Designing a minibinder against EgtD

The target was EgtD from Caulobacteraceae, a histidine-specific methyltransferase of ergothioneine biosynthesis. The sequence used may represent a single domain.

Target: MQFLHGAAVFLGAGAHLLVGVDGTRDKARLLPAYDDSRGVTAAFNRNLLVRINRELGAEFDPQAFDHQARFDPQRGRVEMHLASRVRQTVRLQGRVFDFESGETIHTENSYKYPVAMFQQLAHSAGWRSQNHWLAEGVDYAVHALVC

Starting binder, 73 residues: EIKIKPSADFFVIAFKREDGKIKAVVVVALDKDGNIISEEREYKPVDSISVKVVTSNGKEYEIKIDPFDVTIS

Co-folded model of the target and the binder:
């Protein structure tokens, strides 16, 4: 939360923040938001394999992997994965990696902040929580903070 | 009066209240990784601020800030 700390330093004591964050941990509500209907996220995720091939000399076939979004409740995050469509072997810099069908590569994370977790993070950055509002149906929260 | 429609996973409105006015307002929209995708600033004191926010799920919120209260509708 470096942004919150930087804001406290910049504005000084008595400053106010309103922060909107997505606080949902419901898997069914999260996954559609991260798997857009035009496939832009999936194309970005697969392009990571193209860059690894080019920069590290790997032999991935990006078309043999599918984009998946997963929610990790223990870490409170949405994880982006590339799932192998088939059993396959990939060479990377002299090392051989075997993938079973459905085995994934973890490519990216997105963190969600339930109300209590965000309040704790804000406190550690020097802000006091004064109030919060919850958006109906999507668990989006607006927090009012003061330092 | 500041009118901003950020479309972002996160937004921040930073301000101070002083002498019955609102000063040094900064409105920031952030992506999922915390990178700033838009930023608006107003340094002249104002009597009120109205900000309209559209979340990535298409929900719209109006945030009104005056020297004494914050209203979200």
């Amino acid at each position: 939360m470096q942004f919150l700390h930087g804001a406290a330093v910049f504005l000084g004591a008595g400053a106010h923040l309103l922060v909107g964050v997505d606080g949902t941990r419901d898997k069914a509500r999260l996954l559609p938001a991260y798997d857009d209907s035009r496939g832009v996220t999936a194309a970005f995720n697969r392009n990571l394999l193209v860059r690894i091939n080019r920069e590290l000399g790997a032999e991935f076939d990006p078309q043999a992997f599918d984009h998946q979004a997963r929610f990790d409740p223990q870490r409170g995050r949405v994880e982006m994965h590339l799932a192998s469509r088939v059993r396959q072997t990939v060479r990377l810099q002299g090392r051989v990696f075997d993938f079973e069908s459905g085995e994934t590569i973890h490519t990216e994370n997105s963190y969600k902040y339930p109300v209590a977790m965000f309040q704790q993070l804000a406190h550690s950055a020097g802000w006091r929580s004064q109030n919060h509002w919850l958006a109906e149906g999507v668990d989006y929260a607006v927090h009012a903070l003061v330092c | 009066e500041i009118k901003i429609k950020p479309s972002a996973d996160f937004f921040v409105i930073a301000f101070k209240r002083e002498d019955g006015k609102i000063k040094a307002v900064v409105v920031v929209a952030l992506d999922k990784d915390g990178n700033i995708i838009s930023e608006e600033r107003e340094y002249k004191p104002v009597d009120s601020i109205s900000v309209k926010v559209v979340t990535s799920n298409g929900k719209e919120y109006e945030i009104k800030i005056d020297p004494f209260d914050v209203t979200i509708s």

The site centred on a target strand running from Ala15 to Val21. The binder's first strand paired with it through backbone hydrogen bonds, while later strands lay against the target's Leu18, Trp133, Tyr140 and Val142. No binder here was made or assayed; all structures and binding effects were predicted.

Each variant was built from, and compared with, the best design so far, called the parent. Edited residues always belong to the binder, and the residues they touch belong to the target.

1. The first variant had phenylalanine in place of Asp33, a loop residue with no steady contact, and glutamate in place of Asn57, which touched Val138. In the prediction it looked like a better binder than the starting design. Phe33 settled among Tyr34, Phe44, Met80, Glu108 and Ser110, and Glu57 formed a salt bridge with Arg29. A ring plausibly suited this partly hydrophobic pocket better than a small charged group, though either edit could have helped. Both were carried forward.

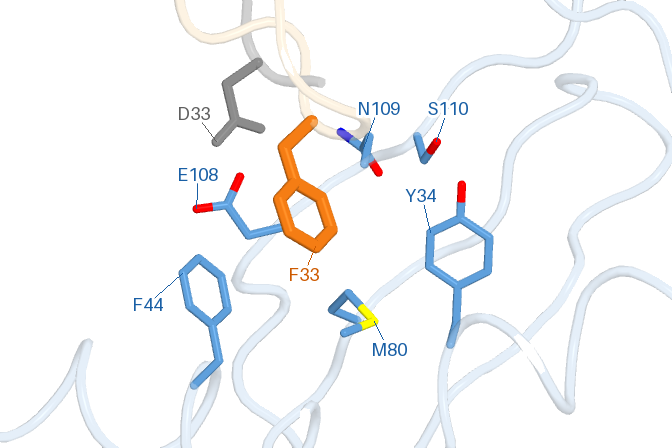
Phenylalanine (orange) in place of Asp33 (gray), with target residues in blue, including Tyr34, Phe44 and Met80. Only one of the repeated predictions is pictured each time, with dashes for its possible hydrogen bonds; the description keeps to bonds found in a majority of the models.

2. Alanine went in place of Glu57, the partner of Arg29, and leucine in place of Ile63, which rested on Val142. Against the parent, the variant roughly tied on predicted affinity. Ala57 made no lasting contact, and Leu63 only grazed Leu18 and Val142. The salt bridge therefore seemed dispensable, which pointed toward Phe33 as the source of the earlier gain. The parent stayed.

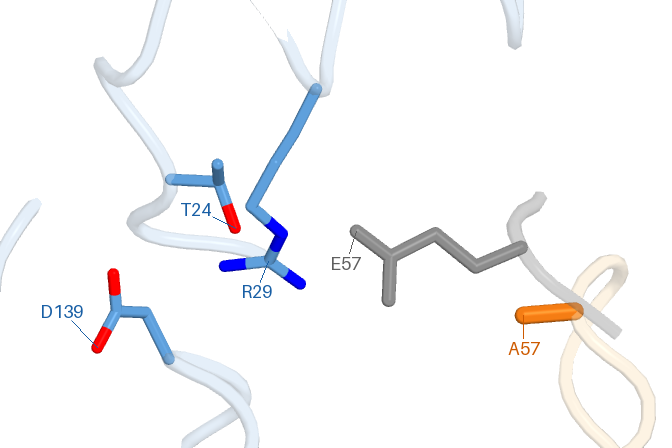
Alanine in place of Glu57, with the target's Thr24, Arg29 and Asp139.

3. This variant had serine in place of Asp9, glutamate in place of Phe11 and arginine in place of Ile13, all on the first strand. Asp9 had a salt bridge with Lys112 and a backbone bond to Tyr140, and lay near the like-charged Asp22. Phe11 paired with Gly20 and touched Tyr140 and Val142; Ile13 paired with Leu18. The edits seemed to diminish predicted affinity severely. No reliable binding pose emerged, perhaps because charges were costly to bury against a hydrophobic surface. The edits were dropped.

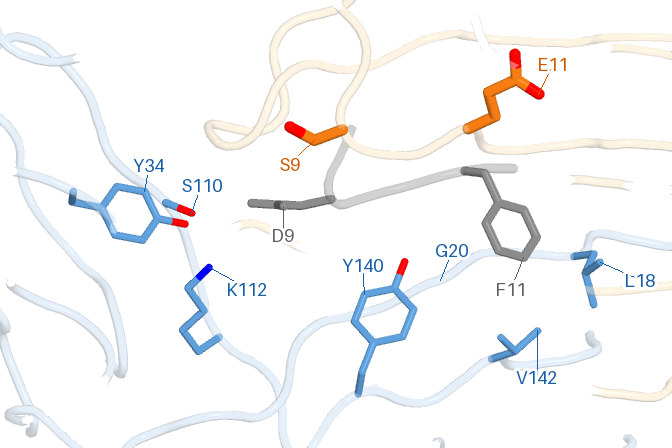
Glutamate in place of Phe11 and serine in place of Asp9, with the target's Gly20, Lys112, Tyr140 and Val142.

4. Methionine went in place of Phe10, which lay on Val21, and valine in place of Ile72, which touched Trp133, Ala135 and Val142. The variant looked like a better binder than the parent in the model. Met10 still reached Val21, Val72 kept only Ala135, and the binder's Phe11 traded Tyr140 for Leu18. These contacts did not explain the gain. The variant became the parent.

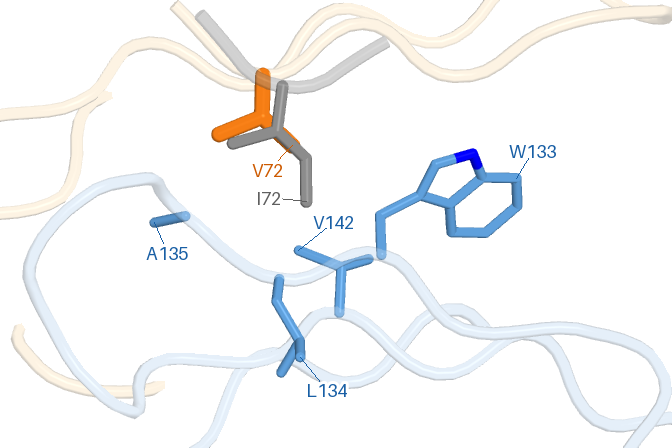
Valine in place of Ile72, with the target's Trp133, Ala135 and Val142.

5. Next came tyrosine in place of Phe11, which contacted Leu18, Val19, Gly20 and Val142, and tryptophan in place of Phe15, which lay on His16 and Leu18. Against the parent, the variant lost heavily on predicted affinity. Both backbone pairings survived and Trp15 added Leu17, but Tyr11 lost its packing and the binder's Met10 left Val21. Two enlarged rings together may have kept the strand from seating closely. Neither edit was kept.

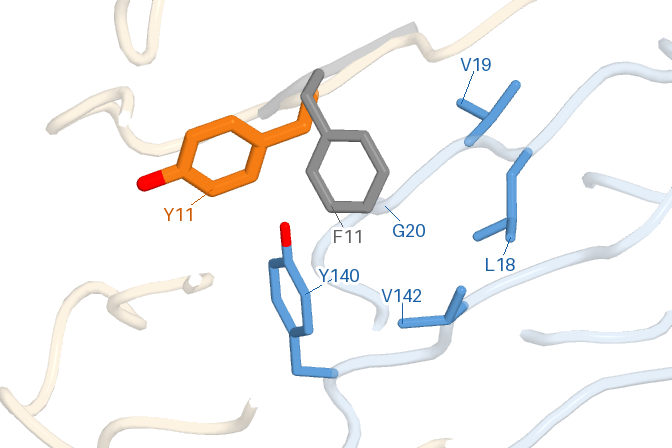
Tyrosine in place of Phe11, with the target's Leu18, Val19, Gly20 and Val142.

6. The edits were asparagine in place of the pocket residue Phe33, phenylalanine in place of Tyr61, and isoleucine in place of Val72. Tyr61 touched Ala135 and Val138, and Val72 touched Ala135. The combination seemed to diminish computed affinity. Phe61 reached Tyr140 and Ile72 met Trp133 and Val142, but Asn33 merely brushed Glu108 and Asn109. The emptied pocket was the likeliest cause, and the parent stood.

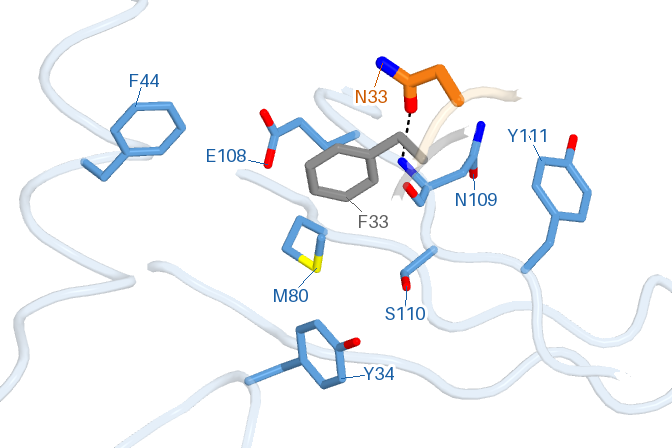
Asparagine in place of Phe33, with the target's Tyr34, Phe44, Glu108 and Asn109.

7. Serine went in place of Lys32, and tyrosine in place of Lys59, which touched Val138. Lys32 lay on Tyr34, bonded to the backbone of the target's Ala33, and used its own backbone to bond to Ser110. The modelled variant looked like a worse binder than the parent. Tyr59 added Ala135, but Ser32 lost the Ala33 bond, probably being too short to reach. The variant was set aside.

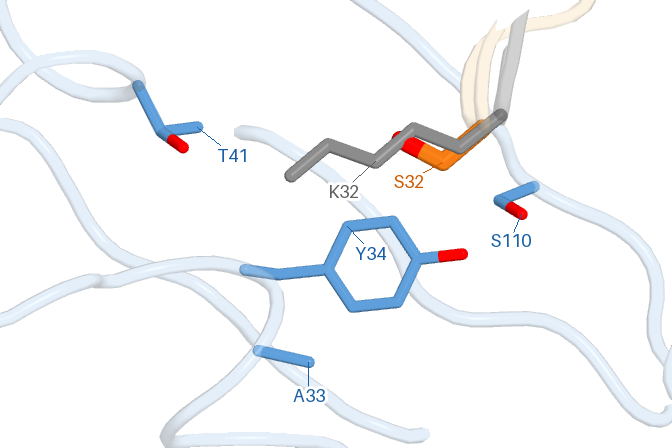
Serine in place of Lys32, with the target's Ala33, Tyr34 and Ser110.

8. This variant had isoleucine in place of Pro6, which made no steady contact, and phenylalanine in place of Tyr61, which rested on Ala135 and Val138. Against the parent, it won on predicted affinity. Ile6 also stayed clear of the target, while Phe61 and the binder's Phe11 both met Tyr140. Aromatic packing may have helped, as may removing a proline from a strand, since proline cannot donate a backbone hydrogen bond. Both edits were carried forward.

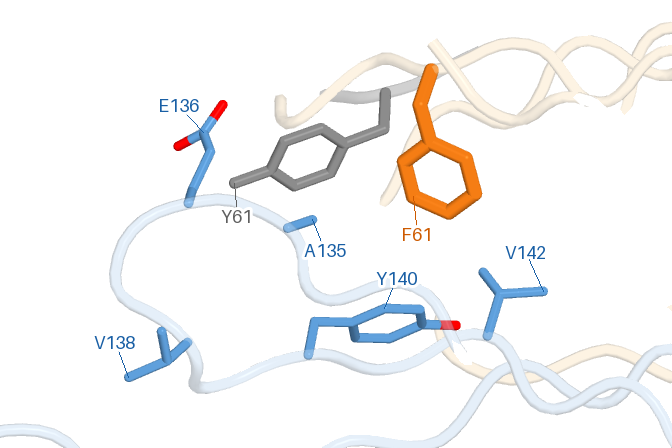
Phenylalanine in place of Tyr61, with the target's Ala135, Val138 and Tyr140.

9. Leucine went in place of Phe15, which lay on His16 and Leu18, and tyrosine in place of Lys32, which engaged Ala33, Tyr34 and Ser110. The pair seemed to diminish modelled affinity. Leu15 kept its backbone pairing but no longer covered His16. Tyr32 only skimmed Asn109 and Ser110, and the binder's Phe33 lost Tyr34. A rigid ring may have been a poor substitute for a flexible hydrogen-bond donor. The parent was retained.

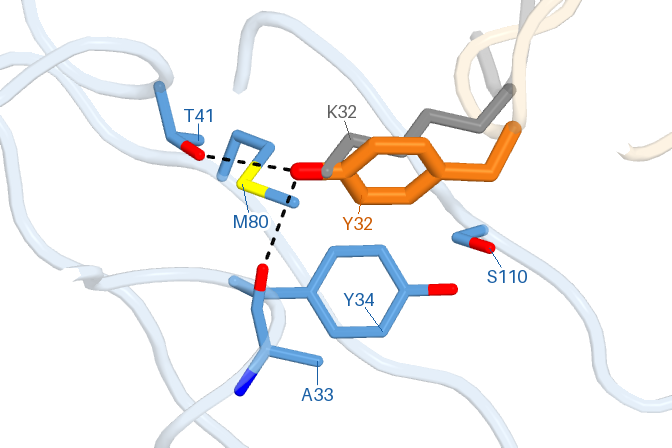
Tyrosine in place of Lys32, with the target's Ala33, Tyr34 and Ser110.

10. Histidine went in place of Lys59, now just brushing Glu136, and phenylalanine in place of Val70, which touched Leu18 and Trp133. By prediction, the variant looked like neither a better nor a worse binder than the parent. His59 met Val138 and Tyr140, and Phe70 added Ala144, while the binder's Phe11 lost Tyr140. Extra bulk here apparently bought nothing overall, so the parent remained.

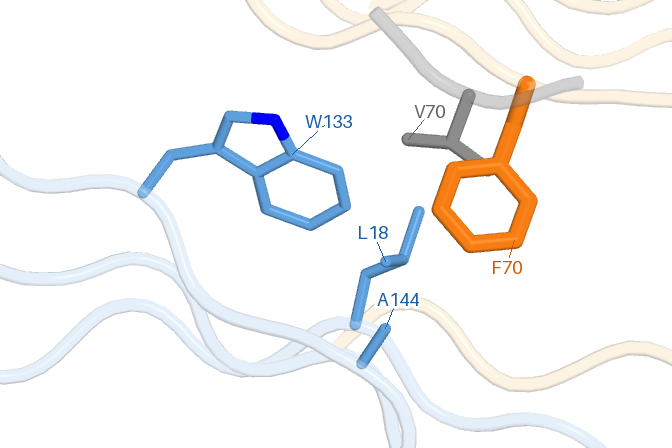
Phenylalanine in place of Val70, with the target's Leu18, Trp133 and Ala144.

11. Asparagine in place of Phe33, the pocket's occupant, was now paired with valine in place of Lys59, near Glu136. Against the parent, the variant lost on computed affinity. Asn33 made only glancing contact with Asn109 and Tyr111, as did Val59 with Ala135 and Val138. The binder's Lys32 also lost its bonds to Ala33 and Ser110, suggesting that the ring had steadied its neighbour. The edits were discarded.

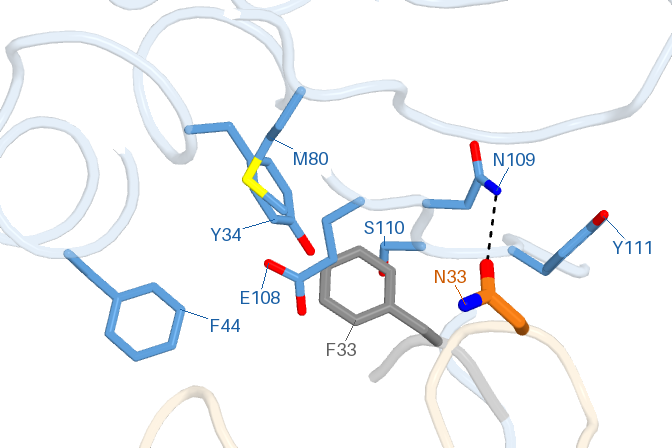
Asparagine in place of Phe33, with the target's Phe44, Met80, Asn109 and Tyr111.

12. Leucine went in place of both Phe33, in the pocket, and Lys59, beside Glu136. The edits seemed to diminish predicted affinity. Leu59 gained Ala135 and Tyr140, whereas Leu33 kept Phe44 and Met80 but missed Tyr34, Glu108 and Ser110. Hydrophobicity alone was probably insufficient without a ring's breadth. The parent stayed.

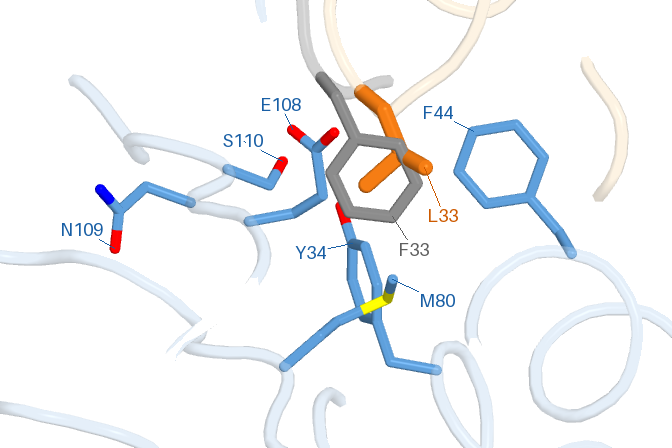
Leucine in place of Phe33, with the target's Tyr34, Phe44 and Met80.

13. Methionine went in place of Ile13, which paired with and rested on Leu18, and alanine in place of Phe33 in the pocket. The variant looked like a much worse binder than the parent in the prediction. Met13 preserved the Leu18 contacts, but Ala33 of the binder touched nothing steadily. The vacant pocket offered one explanation, and losing a strand-favoring, beta-branched isoleucine offered another. Neither edit was retained.

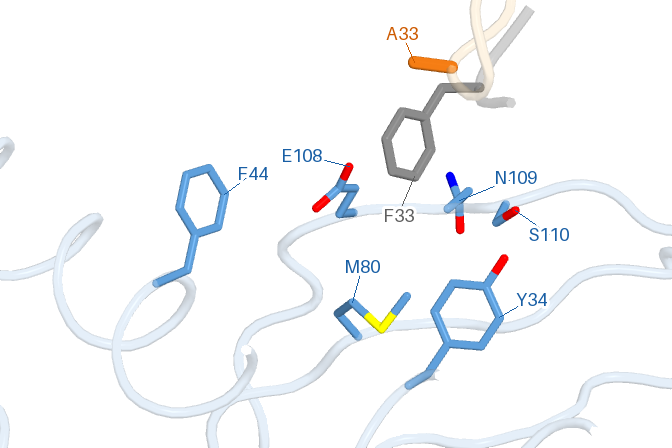
Alanine in place of Phe33, with the target's Tyr34, Phe44 and Met80.

14. This variant had glutamine in place of Met10, tyrosine in place of Phe11 and arginine in place of Lys32. Met10 touched Val21; Phe11 touched Val19, Gly20, Tyr140 and Val142; Lys32 engaged Ala33, Tyr34 and Ser110. Against the parent, the variant won on modelled affinity. Gln10 made only light contact, and Tyr11 kept Gly20 and Tyr140. Arg32 held all the lysine's partners and added a hydrogen bond to Thr41, plausibly because its guanidinium group can donate in several directions. All three edits were carried forward, so tyrosine alone was unlikely to explain variant 5.

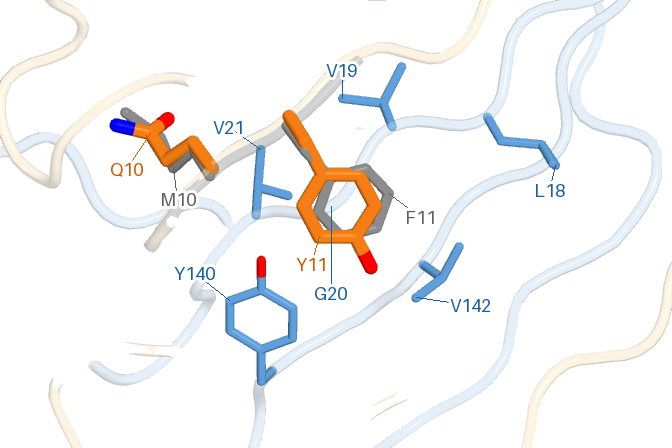
Tyrosine in place of Phe11 and glutamine in place of Met10, with the target's Gly20, Val21 and Tyr140.

15. Methionine went back in place of Gln10, which grazed Gly20, Val21 and Tyr140, and phenylalanine in place of Tyr11, which lay on Gly20 and Tyr140. The reversal seemed to leave predicted affinity intact. Met10 was as loosely engaged as glutamine, and Phe11 regained Val19 and Val142. Since only Arg32 remained from the previous step, it appeared to account for that gain. The parent was unchanged.

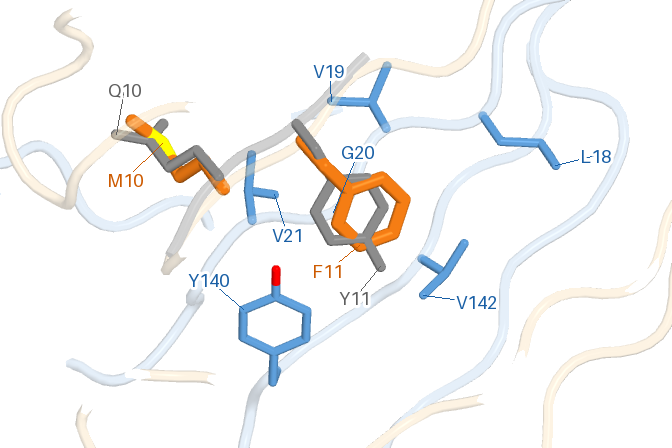
Phenylalanine in place of Tyr11 and methionine in place of Gln10, with the target's Val19, Val21, Tyr140 and Val142.

16. Tyrosine went in place of Gln10, lightly touching Gly20, Val21 and Tyr140, and methionine in place of Ile65, which rested on Leu18. The computed variant looked like a worse binder than the parent. Yet Tyr10 lay against Val21 and Asp22 and bonded to Lys112 and the backbone of Tyr111, while Met65 kept Leu18. The binder's Val72 lost Val142, but the contacts gave no clear explanation. The edits were dropped.

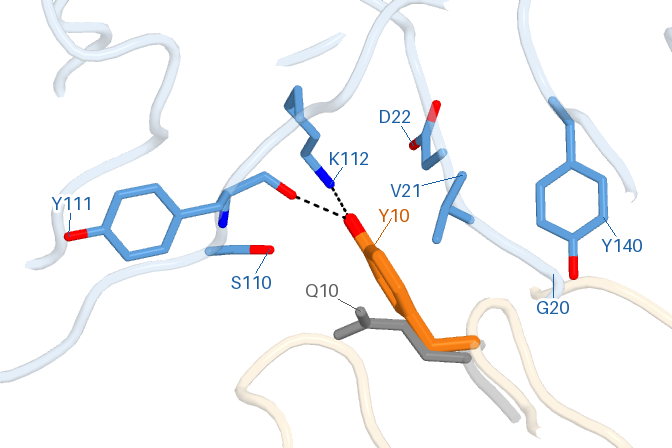
Tyrosine in place of Gln10, with the target's Val21, Asp22, Tyr111 and Lys112.

17. Asparagine went in place of Arg32, which engaged Ala33, Tyr34, Thr41 and Ser110, and tyrosine in place of the pocket's Phe33. Against the parent, the variant lost on predicted affinity. Tyr33 reproduced the pocket contacts, but Asn32 kept only the backbone bond to Ser110. Its shorter reach was the likelier cause, although burying the tyrosine hydroxyl could also have cost something. The parent stood.

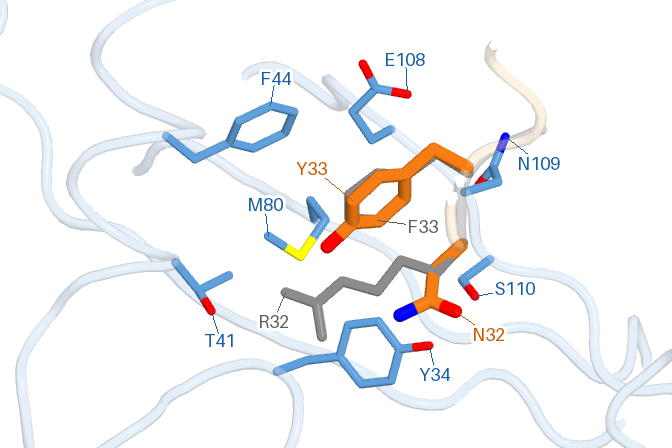
Tyrosine in place of Phe33 and asparagine in place of Arg32, with the target's Tyr34, Thr41, Phe44 and Ser110.

18. The edits were glutamate in place of Ile13, glutamine in place of Arg17, and tyrosine in place of Phe61. Ile13 lay on Leu18, Arg17 brushed His16, and Phe61 touched Ala135 and Tyr140. Together they seemed to diminish modelled affinity sharply. The binder could no longer be placed with confidence. As in variant 3, a charge beside Leu18 was a suspect, and the variant was discarded.

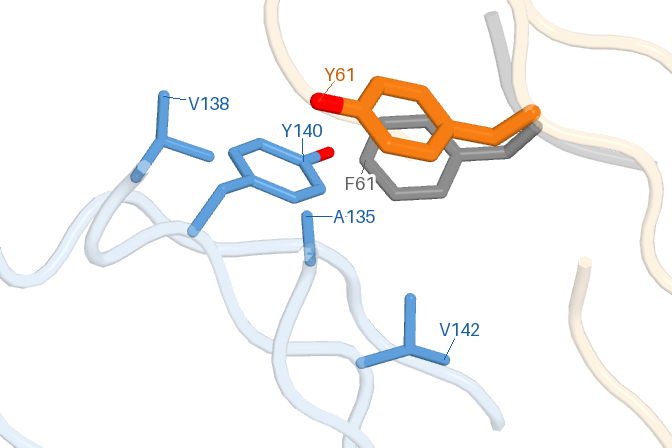
Tyrosine in place of Phe61, with the target's Ala135, Val138 and Tyr140.

19. Leucine went in place of Ile13, on Leu18; tryptophan in place of Arg32, bonded to Ala33, Thr41 and Ser110; and isoleucine in place of Val72, on Trp133 and Val142. The variant looked like a far worse binder than the parent in the model. Leu13 and Ile72 kept their partners. Trp32 lay on Asp22 and Tyr34 but lost the Ala33 and Thr41 bonds, and the binder's Phe61 left Ala135 and Tyr140. Those losses probably contributed, as may the loss of beta branching at position 13. The edits were not kept.

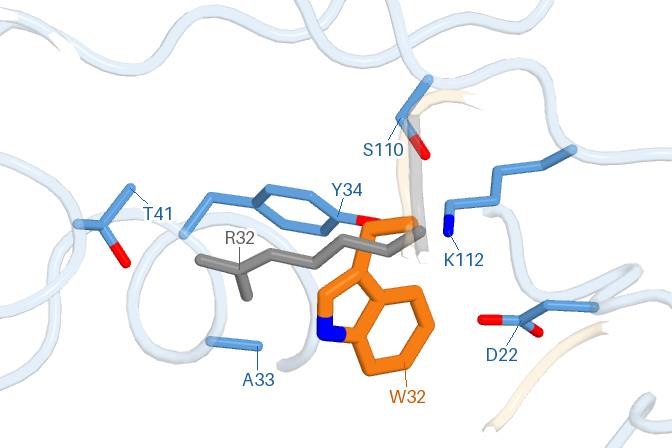
Tryptophan in place of Arg32, with the target's Asp22, Ala33, Tyr34 and Thr41.

Variant 14 was the best overall, with a confidently modelled interface and far better predicted binding than the start. It carried Ile6, Gln10, Tyr11, Arg32, Phe33, Glu57, Phe61 and Val72.

Final binder: EIKIKISADQYVIAFKREDGKIKAVVVVALDRFGNIISEEREYKPVDSISVKVVTSEGKEFEIKIDPFDVTVS

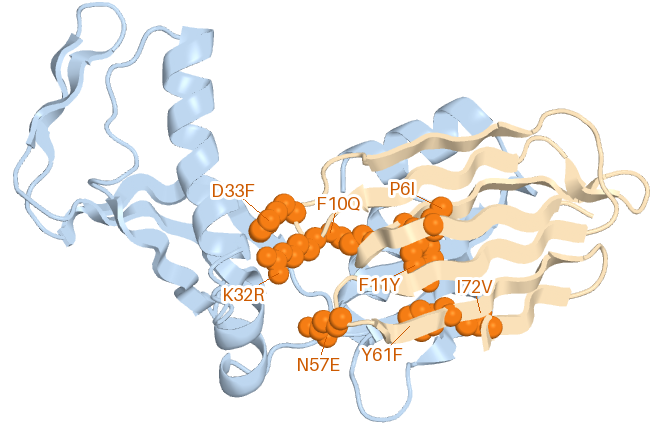
The final complex, with the target pale blue, the binder pale orange and side chains that differ from the start as orange spheres.

The predictions favored a binder whose positions 11, 13 and 15 paired with the target's Gly20, Leu18 and His16. Phenylalanine or tyrosine served at 11, isoleucine at 13 and phenylalanine at 15. Every variant that replaced Ile13 fared far worse, though always alongside other edits. In the binder's loop, the predictions favored phenylalanine at 33, filling the pocket of the target's Tyr34, Phe44 and Met80, and arginine at 32, reaching the target's Ala33 and Thr41. Hydrophobic residues at binder positions 61, 65, 70 and 72 covered the target's Tyr140, Leu18, Trp133 and Val142. The predictions argued against charges at 11 and 13, smaller or nonaromatic residues at 33, and short or aromatic residues at 32, and they showed little reward for a salt bridge at 57 or added contacts at 59.